# Designing a minibinder for a YmaF family protein

The target was a YmaF family protein from Desulfosporosinus.

Target sequence: MYYNSDILHVHKYCFPTTFDHGHSHRIIGVSSLGIRRGNTHVHCYRGITTVDNGHVHYYKGETGPAIHLPSGGHIHCYKGITTIEDRHRHAYEGTDYPSCP

Starting binder: DYNRPYTLIRDNVTVIIRKRKANKKEFYEVTVKAIRDGRVERYEFNGDKEEDNFREYLKERLGVLSPLAIDMVLELIKEIQ

Predicted complex (target, then binder):
Amino acid sequence: MYYNSDILHVHKYCFPTTFDHGHSHRIIGVSSLGIRRGNTHVHCYRGITTVDNGHVHYYKGETGPAIHLPSGGHIHCYKGITTIEDRHRHAYEGTDYPSCP
Amino acid sequence: DYNRPYTLIRDNVTVIIRKRKANKKEFYEVTVKAIRDGRVERYEFNGDKEEDNFREYLKERLGVLSPLAIDMVLELIKEIQ
């Protein structure tokens, strides 16, 4: 039996934060399963940045809707700000990789 | 021990975990490698060290990719503790 749901998948992501206070971090991880939103879907995400300049930040959010690629498949946009750690925070704006599976 | 890798290999799946500490926070750096149809698929993420929340986190992220990897990660975390 095939799943007819277009939400039983995840996306890998790997993109940098803004450069603030002399450094940046990478946001690397795997999203949640899809969450239906009308005729599109989104994913939740949360995690911990890479260690850079001796510290990490926490991040969480919900992606934008599916952006369908001409080659097939789709991606999502990630945008937000990290927690305040070591008296600063970073913004981020990136996209993920096509869905898995 | 922080930063040293702990590795578990089972079937076509490899899990590598490092225990990290930064700005008084402890977490796990997780790498999952799986071989499918001769291709190596690699998934990386950092996760909360609290196991109760971590199992649900793993199910939501790895469940459709490699259910075996979920058990492997949890097994390694018990060994690391």
């Amino acid at each position: 039996m095939y799943y007819n749901s277009d939400i039983l998948h995840v996306h890998k992501y790997c993109f940098p934060t803004t450069f603030d206070h002399g450094h940046s971090h990478r946001i690397i991880g795997v999203s949640s399963l899809g969450i239906r939103r009308g005729n599109t879907h989104v994913h939740c995400y949360r995690g911990i940045t890479t260690v850079d300049n001796g510290h990490v930040h926490y991040y969480k959010g919900e992606t934008g809707p599916a952006i369908h690629l001409p080659s097939g498949g789709h991606i999502h946009c990630y945008k937000g700000i990290t927690t305040i750690e070591d008296r600063h925070r970073h913004a981020y704006e990136g996209t993920d990789y096509p869905s898995c599976p | 021990d922080y930063n040293r890798p702990y590795t578990l290999i089972r079937d076509n799946v490899t899990v590598i975990i490092r225990k990290r500490k930064a700005n008084k926070k402890e977490f796990y750096e997780v790498t999952v490698k799986a071989i499918r149809d001769g291709r190596v698929e690699r998934y990386e993420f950092n996760g909360d060290k609290e196991e109760d929340n971590f199992r649900e986190y793993l199910k939501e992220r790895l469940g459709v990719l490699s259910p075996l990897a979920i058990d492997m990660v949890l097994e390694l975390i018990k060994e690391i503790q």

All structures and effects on binding below were computational predictions, not measurements.

## Candidate 1

Per the model, changing binder Ala22 to Ser, Glu44 to Met, Tyr57 to Phe and Glu60 to Arg probably impaired recognition severely. The complex could not be placed reliably. Ala22 had rested against target Val51 and His55, and Tyr57 had hydrogen-bonded to the backbone of target Arg46, which phenylalanine's side chain cannot do. The starting design remained the baseline, the best design so far and the parent of the next candidate.

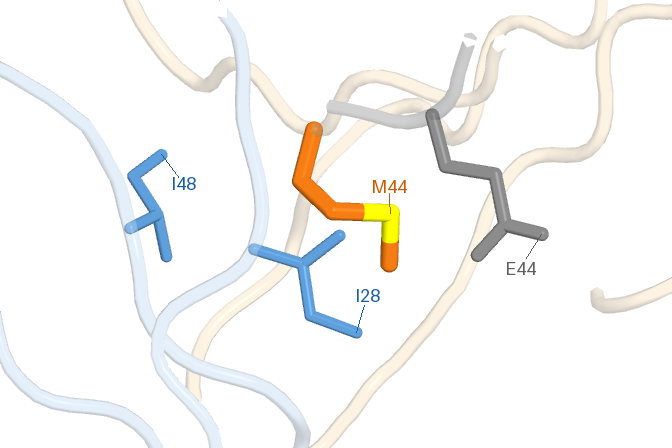
Glu44 to Met, laid onto the baseline pose near target Ile28 and Ile48, with the old side chain gray, the new orange and target residues blue. Only one of the repeated predictions is pictured each time, with dashes for its possible hydrogen bonds; some don't hold up in repeat predictions, and the text doesn't count them.

## Candidate 2

With Ala22 to Leu, Phe27 to Ala, Asn53 to Gln and Leu65 to Ile, binding was expected to fall sharply. No dependable pose emerged. The ring of binder Phe27, in strand 3, had covered target Ile48, Val51 and Val56, a hydrophobic patch probably too broad for alanine's methyl group.

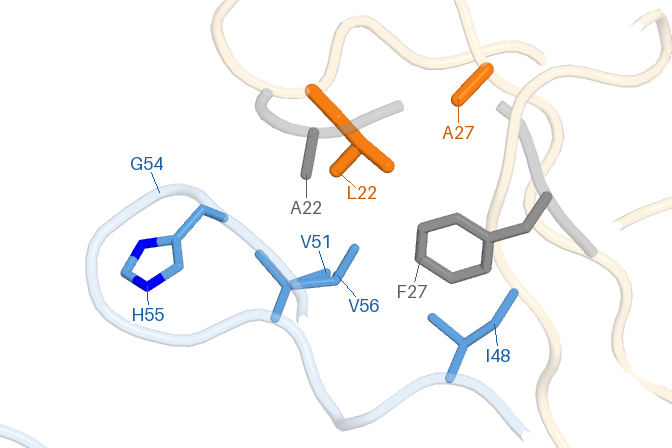
Ala22 to Leu and Phe27 to Ala near target Ile48, Val51, His55 and Val56.

## Candidate 3

For the binder carrying Tyr43 to Gln, Tyr57 to Phe, Arg61 to Tyr and Val64 to Ala, predicted association was strongly disfavored. Its placement was uncertain. In the baseline's first helix, Arg61 had hydrogen-bonded to the backbone of target Val30, while Val64 met target Leu33 and Pro101. Altering several supports together may have unsettled this helix.

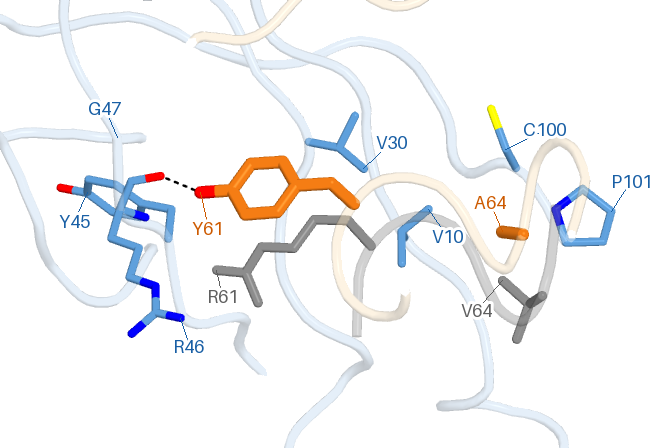
Arg61 to Tyr and Val64 to Ala near target Val10, Val30, Arg46 and Pro101.

## Candidate 4

Arg39 to Glu, Glu44 to Ser, Arg61 to Tyr and Leu65 to Phe likely meant much worse binding. Binder Tyr61 still lay against target Ser31 and Ser32 but made no hydrogen bond to Val30. The binder's fourth strand lost its backbone pairing with target Gly29, and Phe65 lost leucine's contacts with target Val10 and Cys100, suggesting that hydrophobicity alone was insufficient there.

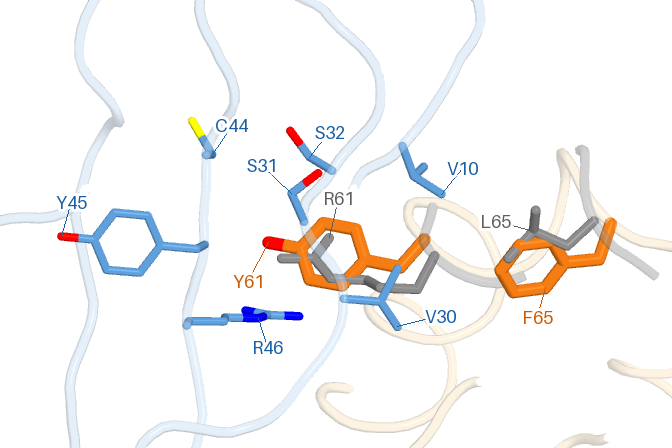
Arg61 to Tyr and Leu65 to Phe near target Val10, Val30, Ser31 and Ser32.

## Candidate 5

Changing Asn23 to Gln, Phe45 to Gly, Tyr57 to Phe and Arg61 to Gln probably impaired recognition greatly in the model. Binder Asn23 had hydrogen-bonded to target Glu85 and the Val56 backbone; the longer glutamine bonded to target Asp86 instead. Binder Gln61 kept the bond to target Val30, but Phe57 made none to target Arg46. Glycine, a poor strand former, may also have loosened the binder's sheet.

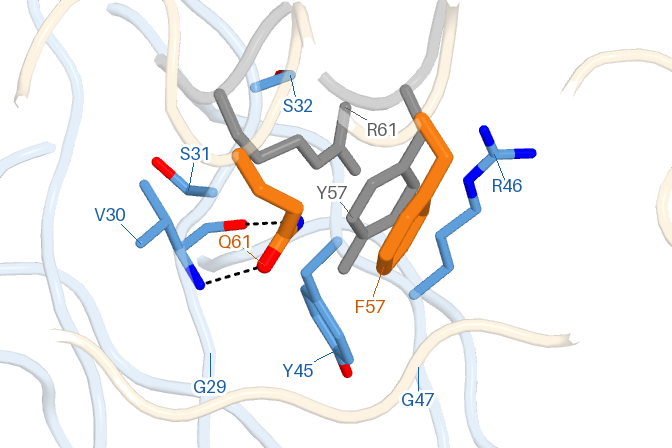
Arg61 to Gln and Tyr57 to Phe near target Val30 and Arg46.

## Candidate 6

After Phe27 to Leu, Arg42 to Leu, Glu60 to Met and Val64 to Ala, expected binding dropped far below the baseline. Binder Leu27 retained only Val56 of the target's hydrophobic patch, Ala64 traded target Leu33 and Pro101 for Val10, and binder Lys25 lost its salt bridge to target Glu85. New packing of Met60 against target Ser32 and Arg46 apparently did not compensate.

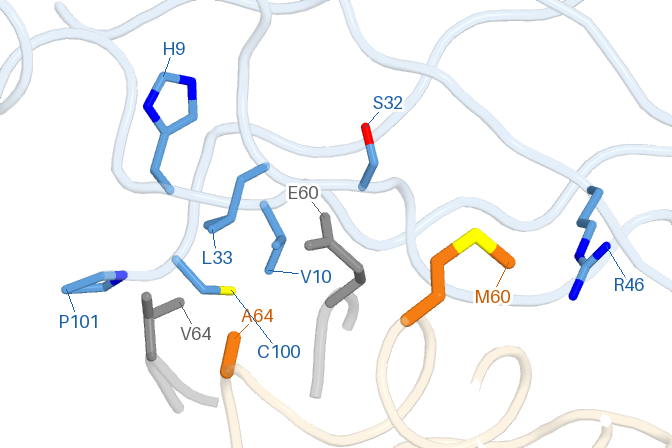
Val64 to Ala and Glu60 to Met near target Val10, Ser32, Leu33 and Arg46.

## Candidate 7

With Ala22 to Thr, Asn46 to Pro, Arg61 to Gln and Val64 to Ala, the modelled association was heavily disfavored. The pose was unresolved. Binder Asn46, in strand 4, had hydrogen-bonded to the backbone of target Ile48 and Thr49. Proline lacks that side-chain amide and tends to disrupt strands, making it a plausible contributor.

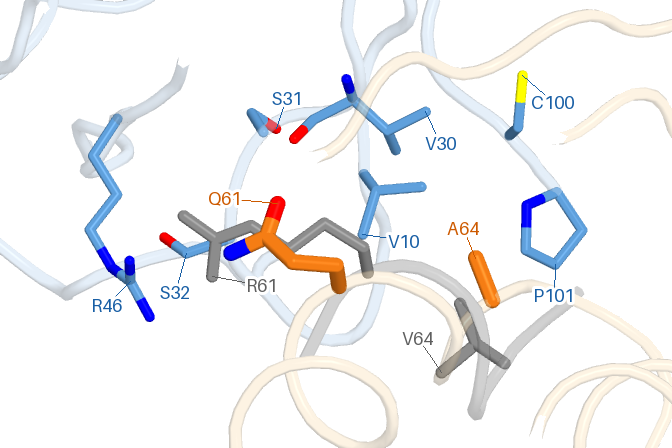
Arg61 to Gln and Val64 to Ala, laid onto the baseline pose near target Val30 and Pro101.

## Candidate 8

The prediction for Ala22 to Asn, Arg42 to Lys, Glu60 to Gln and Val64 to Ala was much worse binding. No trustworthy complex was obtained. A larger, polar residue at binder position 22, beside target Val51, and a smaller one at 64, beside target Leu33, might each have weakened packing.

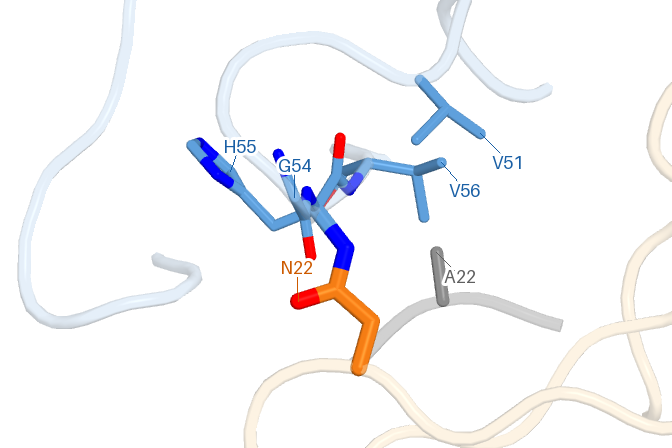
Ala22 to Asn near target Val51, Gly54, His55 and Val56.

## Candidate 9

According to the model, Ala22 to Gly, Arg42 to Ile, Glu44 to Leu and Arg61 to Glu probably damaged recognition badly. The binder found no reliable position. Binder Arg61 had lain near the like charge of target Arg46, so glutamate might have seemed complementary, but it cannot ordinarily donate a hydrogen bond to the target backbone as arginine can.

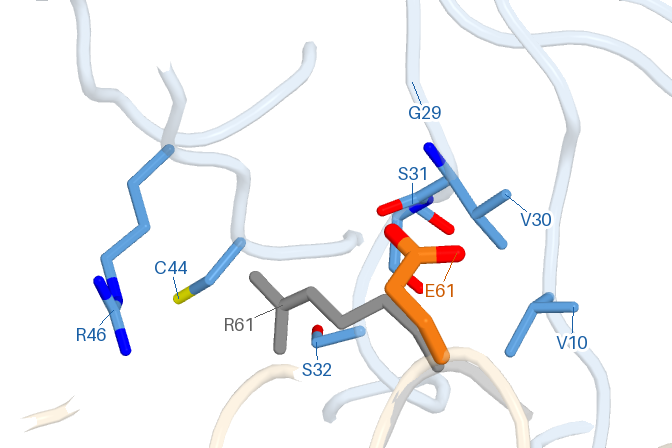
Arg61 to Glu, laid onto the baseline pose near target Val30 and Arg46.

## Candidate 10

Once Arg42 to His, Asn46 to His, Val64 to Ala and Leu65 to Arg were introduced, binding was expected to decrease steeply. The arrangement was again uncertain. Histidine may have fitted the backbone of target Ile48 and Thr49 less well than asparagine, and binder Arg65 put a charge where leucine had met nonpolar target Val10 and Cys100.

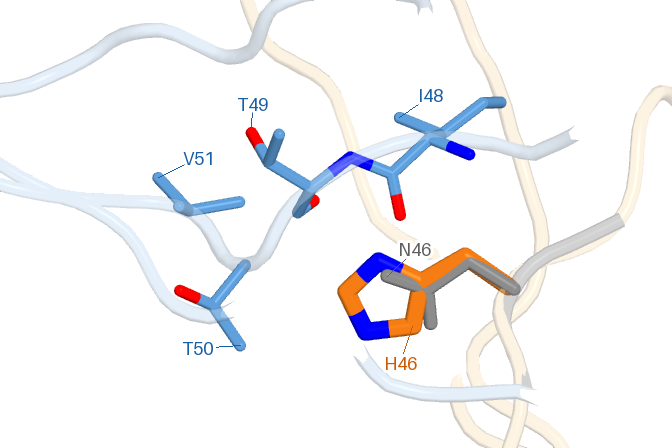
Asn46 to His near target Ile48, Thr49, Thr50 and Val51.

## Candidate 11

For Ala22 to His, Tyr57 to His, Arg61 to Phe and Val64 to Leu, computed association fell far short of the baseline. No credible pose was available. Binder Phe61 had no polar group to offer target Val30, and the extra bulk at positions 22 and 64 may have crowded the interface.

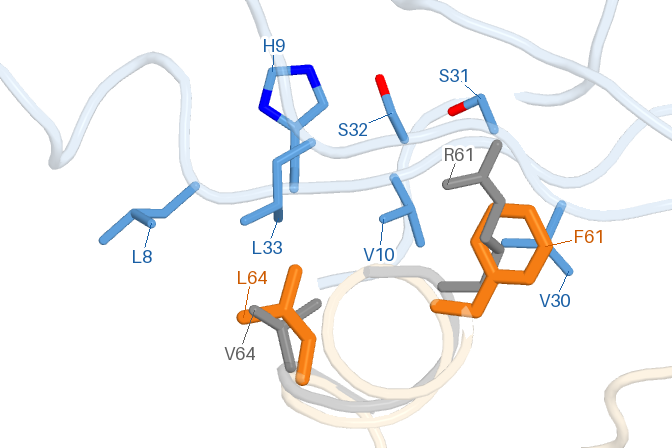
Arg61 to Phe and Val64 to Leu near target Val10, Val30 and Leu33.

## Candidate 12

Glu29 to Gln, Val40 to Lys, Arg42 to Lys and Tyr57 to Phe likely meant better binding, and this candidate became the baseline. Binder Lys42 kept the hydrogen bond to target Lys12, which used the binder's backbone. Phe57 still packed against target Arg46 without tyrosine's hydrogen bond, so the hydroxyl appeared dispensable despite the earlier candidates lacking it.

The contacts did not explain the gain. Binder positions 29 and 40 had no lasting target partners, while Phe27 lost target Val51 and Arg61 lost its bond to target Val30.

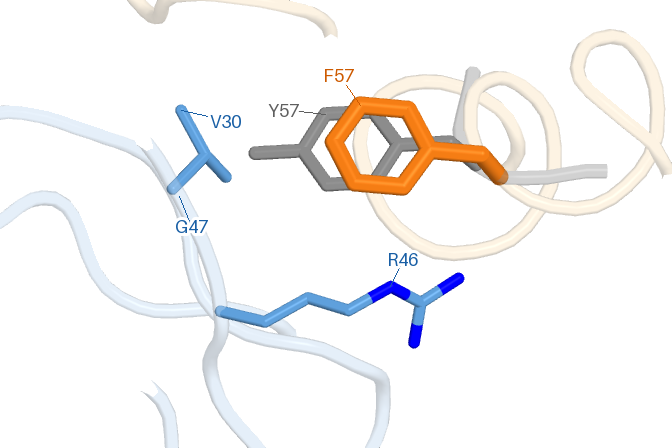
Tyr57 to Phe near target Val30, Arg46 and Gly47.

## Candidate 13

Per the model, Lys25 to Ala, Lys42 to Glu, Glu44 to Arg and Leu65 to Met probably impaired recognition severely. Binder Ala25 gave up lysine's packing against target Tyr58 and salt bridge to Glu85, and nearby Asn23 lost its hydrogen bonds, suggesting that the two had worked together. Binder Arg44 lacked the pairing with target Gly29, and Met65 made no sustained contact.

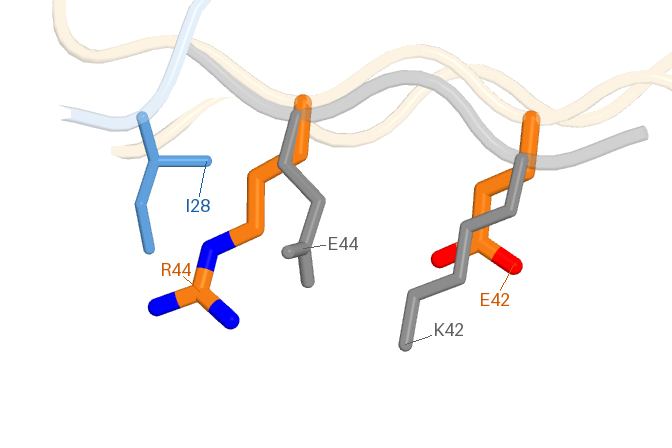
Glu44 to Arg and Lys42 to Glu, with target Ile28.

## Candidate 14

With Ala22 to Leu, Lys25 to Arg, Arg36 to Tyr and Phe57 to Ile, expected binding decreased greatly. The pose could not be established. Binder Arg25 preserved the charge that had paired with target Glu85, but Leu22 added bulk beside target Val51 and Ile57 removed the ring that had met target Arg46. Their effects could not be separated.

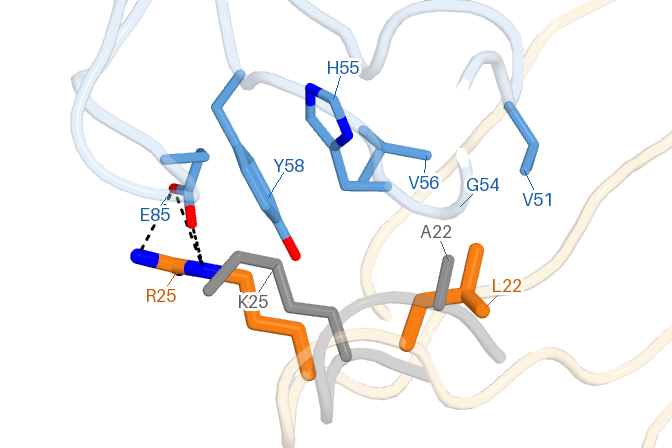
Ala22 to Leu and Lys25 to Arg near target Val51, His55, Tyr58 and Glu85.

## Candidate 15

For the binder carrying Arg20 to Glu, Phe27 to Ile, Arg61 to Tyr and Leu65 to Asn, predicted association was strongly disfavored. Docking was indeterminate. Binder Ile27 offered less surface to target Ile48 and Val56, and polar Asn65 was probably a poor partner for target Val10 and Cys100.

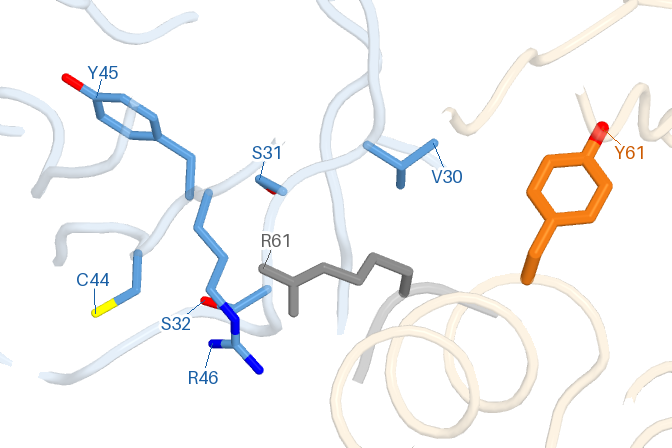
Arg61 to Tyr, laid onto the baseline pose near target Val30, Ser31 and Arg46.

## Candidate 16

The prediction for Arg18 to Lys, Ala34 to Leu, Gly47 to Leu and Pro67 to Glu was better binding, making this the new baseline. None of the new residues touched the target consistently. Elsewhere, binder Asp48 gained a hydrogen bond to target Tyr58, Phe27 regained target Val51, and Arg61 recovered its bond to target Val30, although packing by Glu44 and Asn46 diminished. The replacements may have acted through the binder's fold, since leucine suits a strand better than glycine, but none was tested alone.

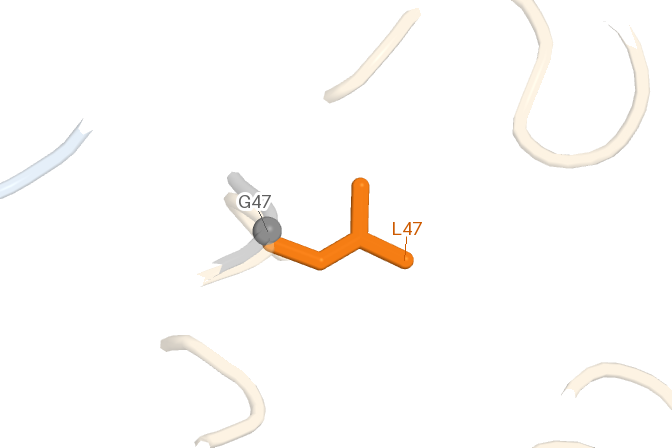
Gly47 to Leu, with no target residue close enough to be drawn.

## Candidate 17

Ala22 to Asn, Glu44 to Asp, Glu60 to Asp and Leu65 to Val probably impaired modelled recognition, though less drastically than the earlier setbacks. Binder Asp60 added a hydrogen bond to the backbone of target Leu33, and Asp44 packed against target Ile28. However, binder Asn22 lost target His55, Phe27 lost target Val51, and the shorter Val65 no longer reached target Cys100. These losses may have outweighed the gains.

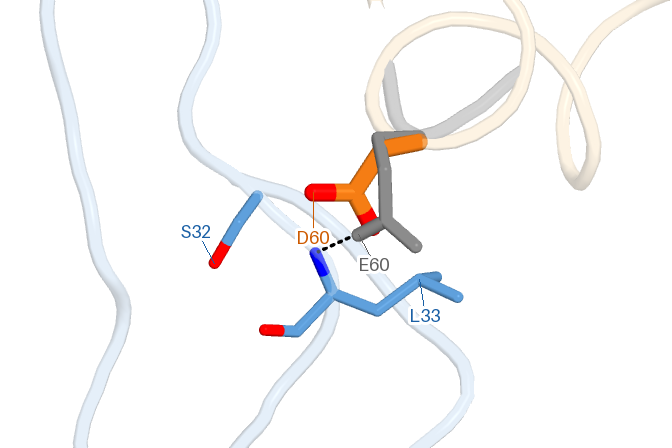
Glu60 to Asp near target Ser32 and Leu33.

## Candidate 18

After Asp48 to Leu, Arg61 to Tyr, Leu62 to Met and Val64 to Leu, binding was expected to fall far below the baseline. Binder Leu48 packed against target Tyr58 but could not hydrogen-bond to it, and Tyr61 spread onto target Tyr45 and Arg46 without bonding to Val30. Binder Leu64 exchanged target Val10 and Leu33 for His9, while Met62 reached target Val30. The added packing seemed a poor substitute for the original fit.

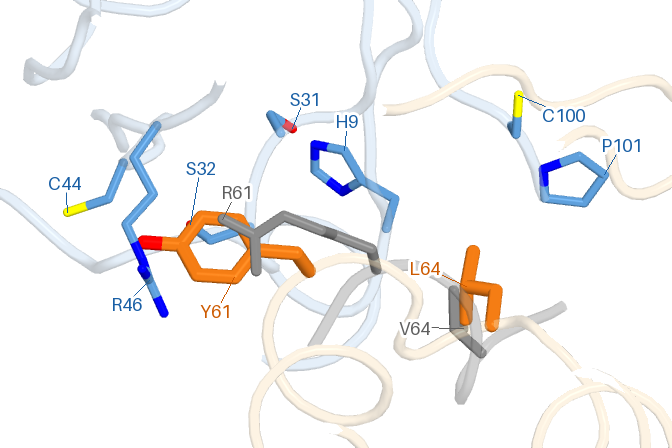
Arg61 to Tyr and Val64 to Leu near target His9, Ser32, Arg46 and Pro101.

## What the predictions favored

Candidate 16, which also carried the replacements of candidate 12, was the best design. Its interface was modelled with confidence, and its predicted binding far exceeded that of the starting binder.

Final binder: DYNRPYTLIRDNVTVIIKKRKANKKEFYQVTVKLIRDGRKEKYEFNLDKEEDNFREFLKERLGVLSELAIDMVLELIKEIQ

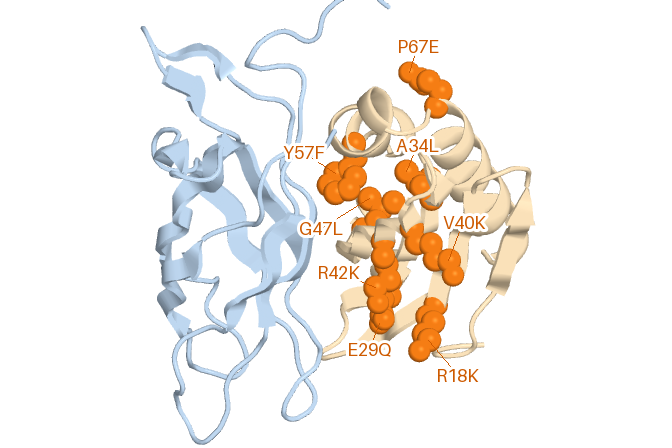
The final complex, with the target pale blue, the binder pale orange and side chains changed from the start as orange spheres.

Because replacements came in groups, individual preferences remained inferences. The predictions favored fitted nonpolar side chains on the binder: small Ala22 against target Val51 and His55, aromatic Phe27 over target Ile48, Val51 and Val56, and Phe57 against target Arg46. In the same helix as Phe57, Val64 suited target Val10, Leu33 and Pro101, and Leu65 suited target Cys100.

The favored polar residues were binder Asn23 and Lys25 at target Glu85, Asn46 at the backbone of target Ile48 and Thr49, Asp48 at target Tyr58, Arg61 at the target Val30 backbone, and Glu51 in a salt bridge with target Arg46. Binder position 42 bonded through its backbone and accepted either arginine or lysine.

The changes to avoid were shrinking binder Phe27, resizing Ala22 or Val64, and replacing Asn46, Arg61 or Leu65, since every candidate that did so was predicted to bind worse. The predicted gains came from keeping these residues while varying positions mostly outside the interface.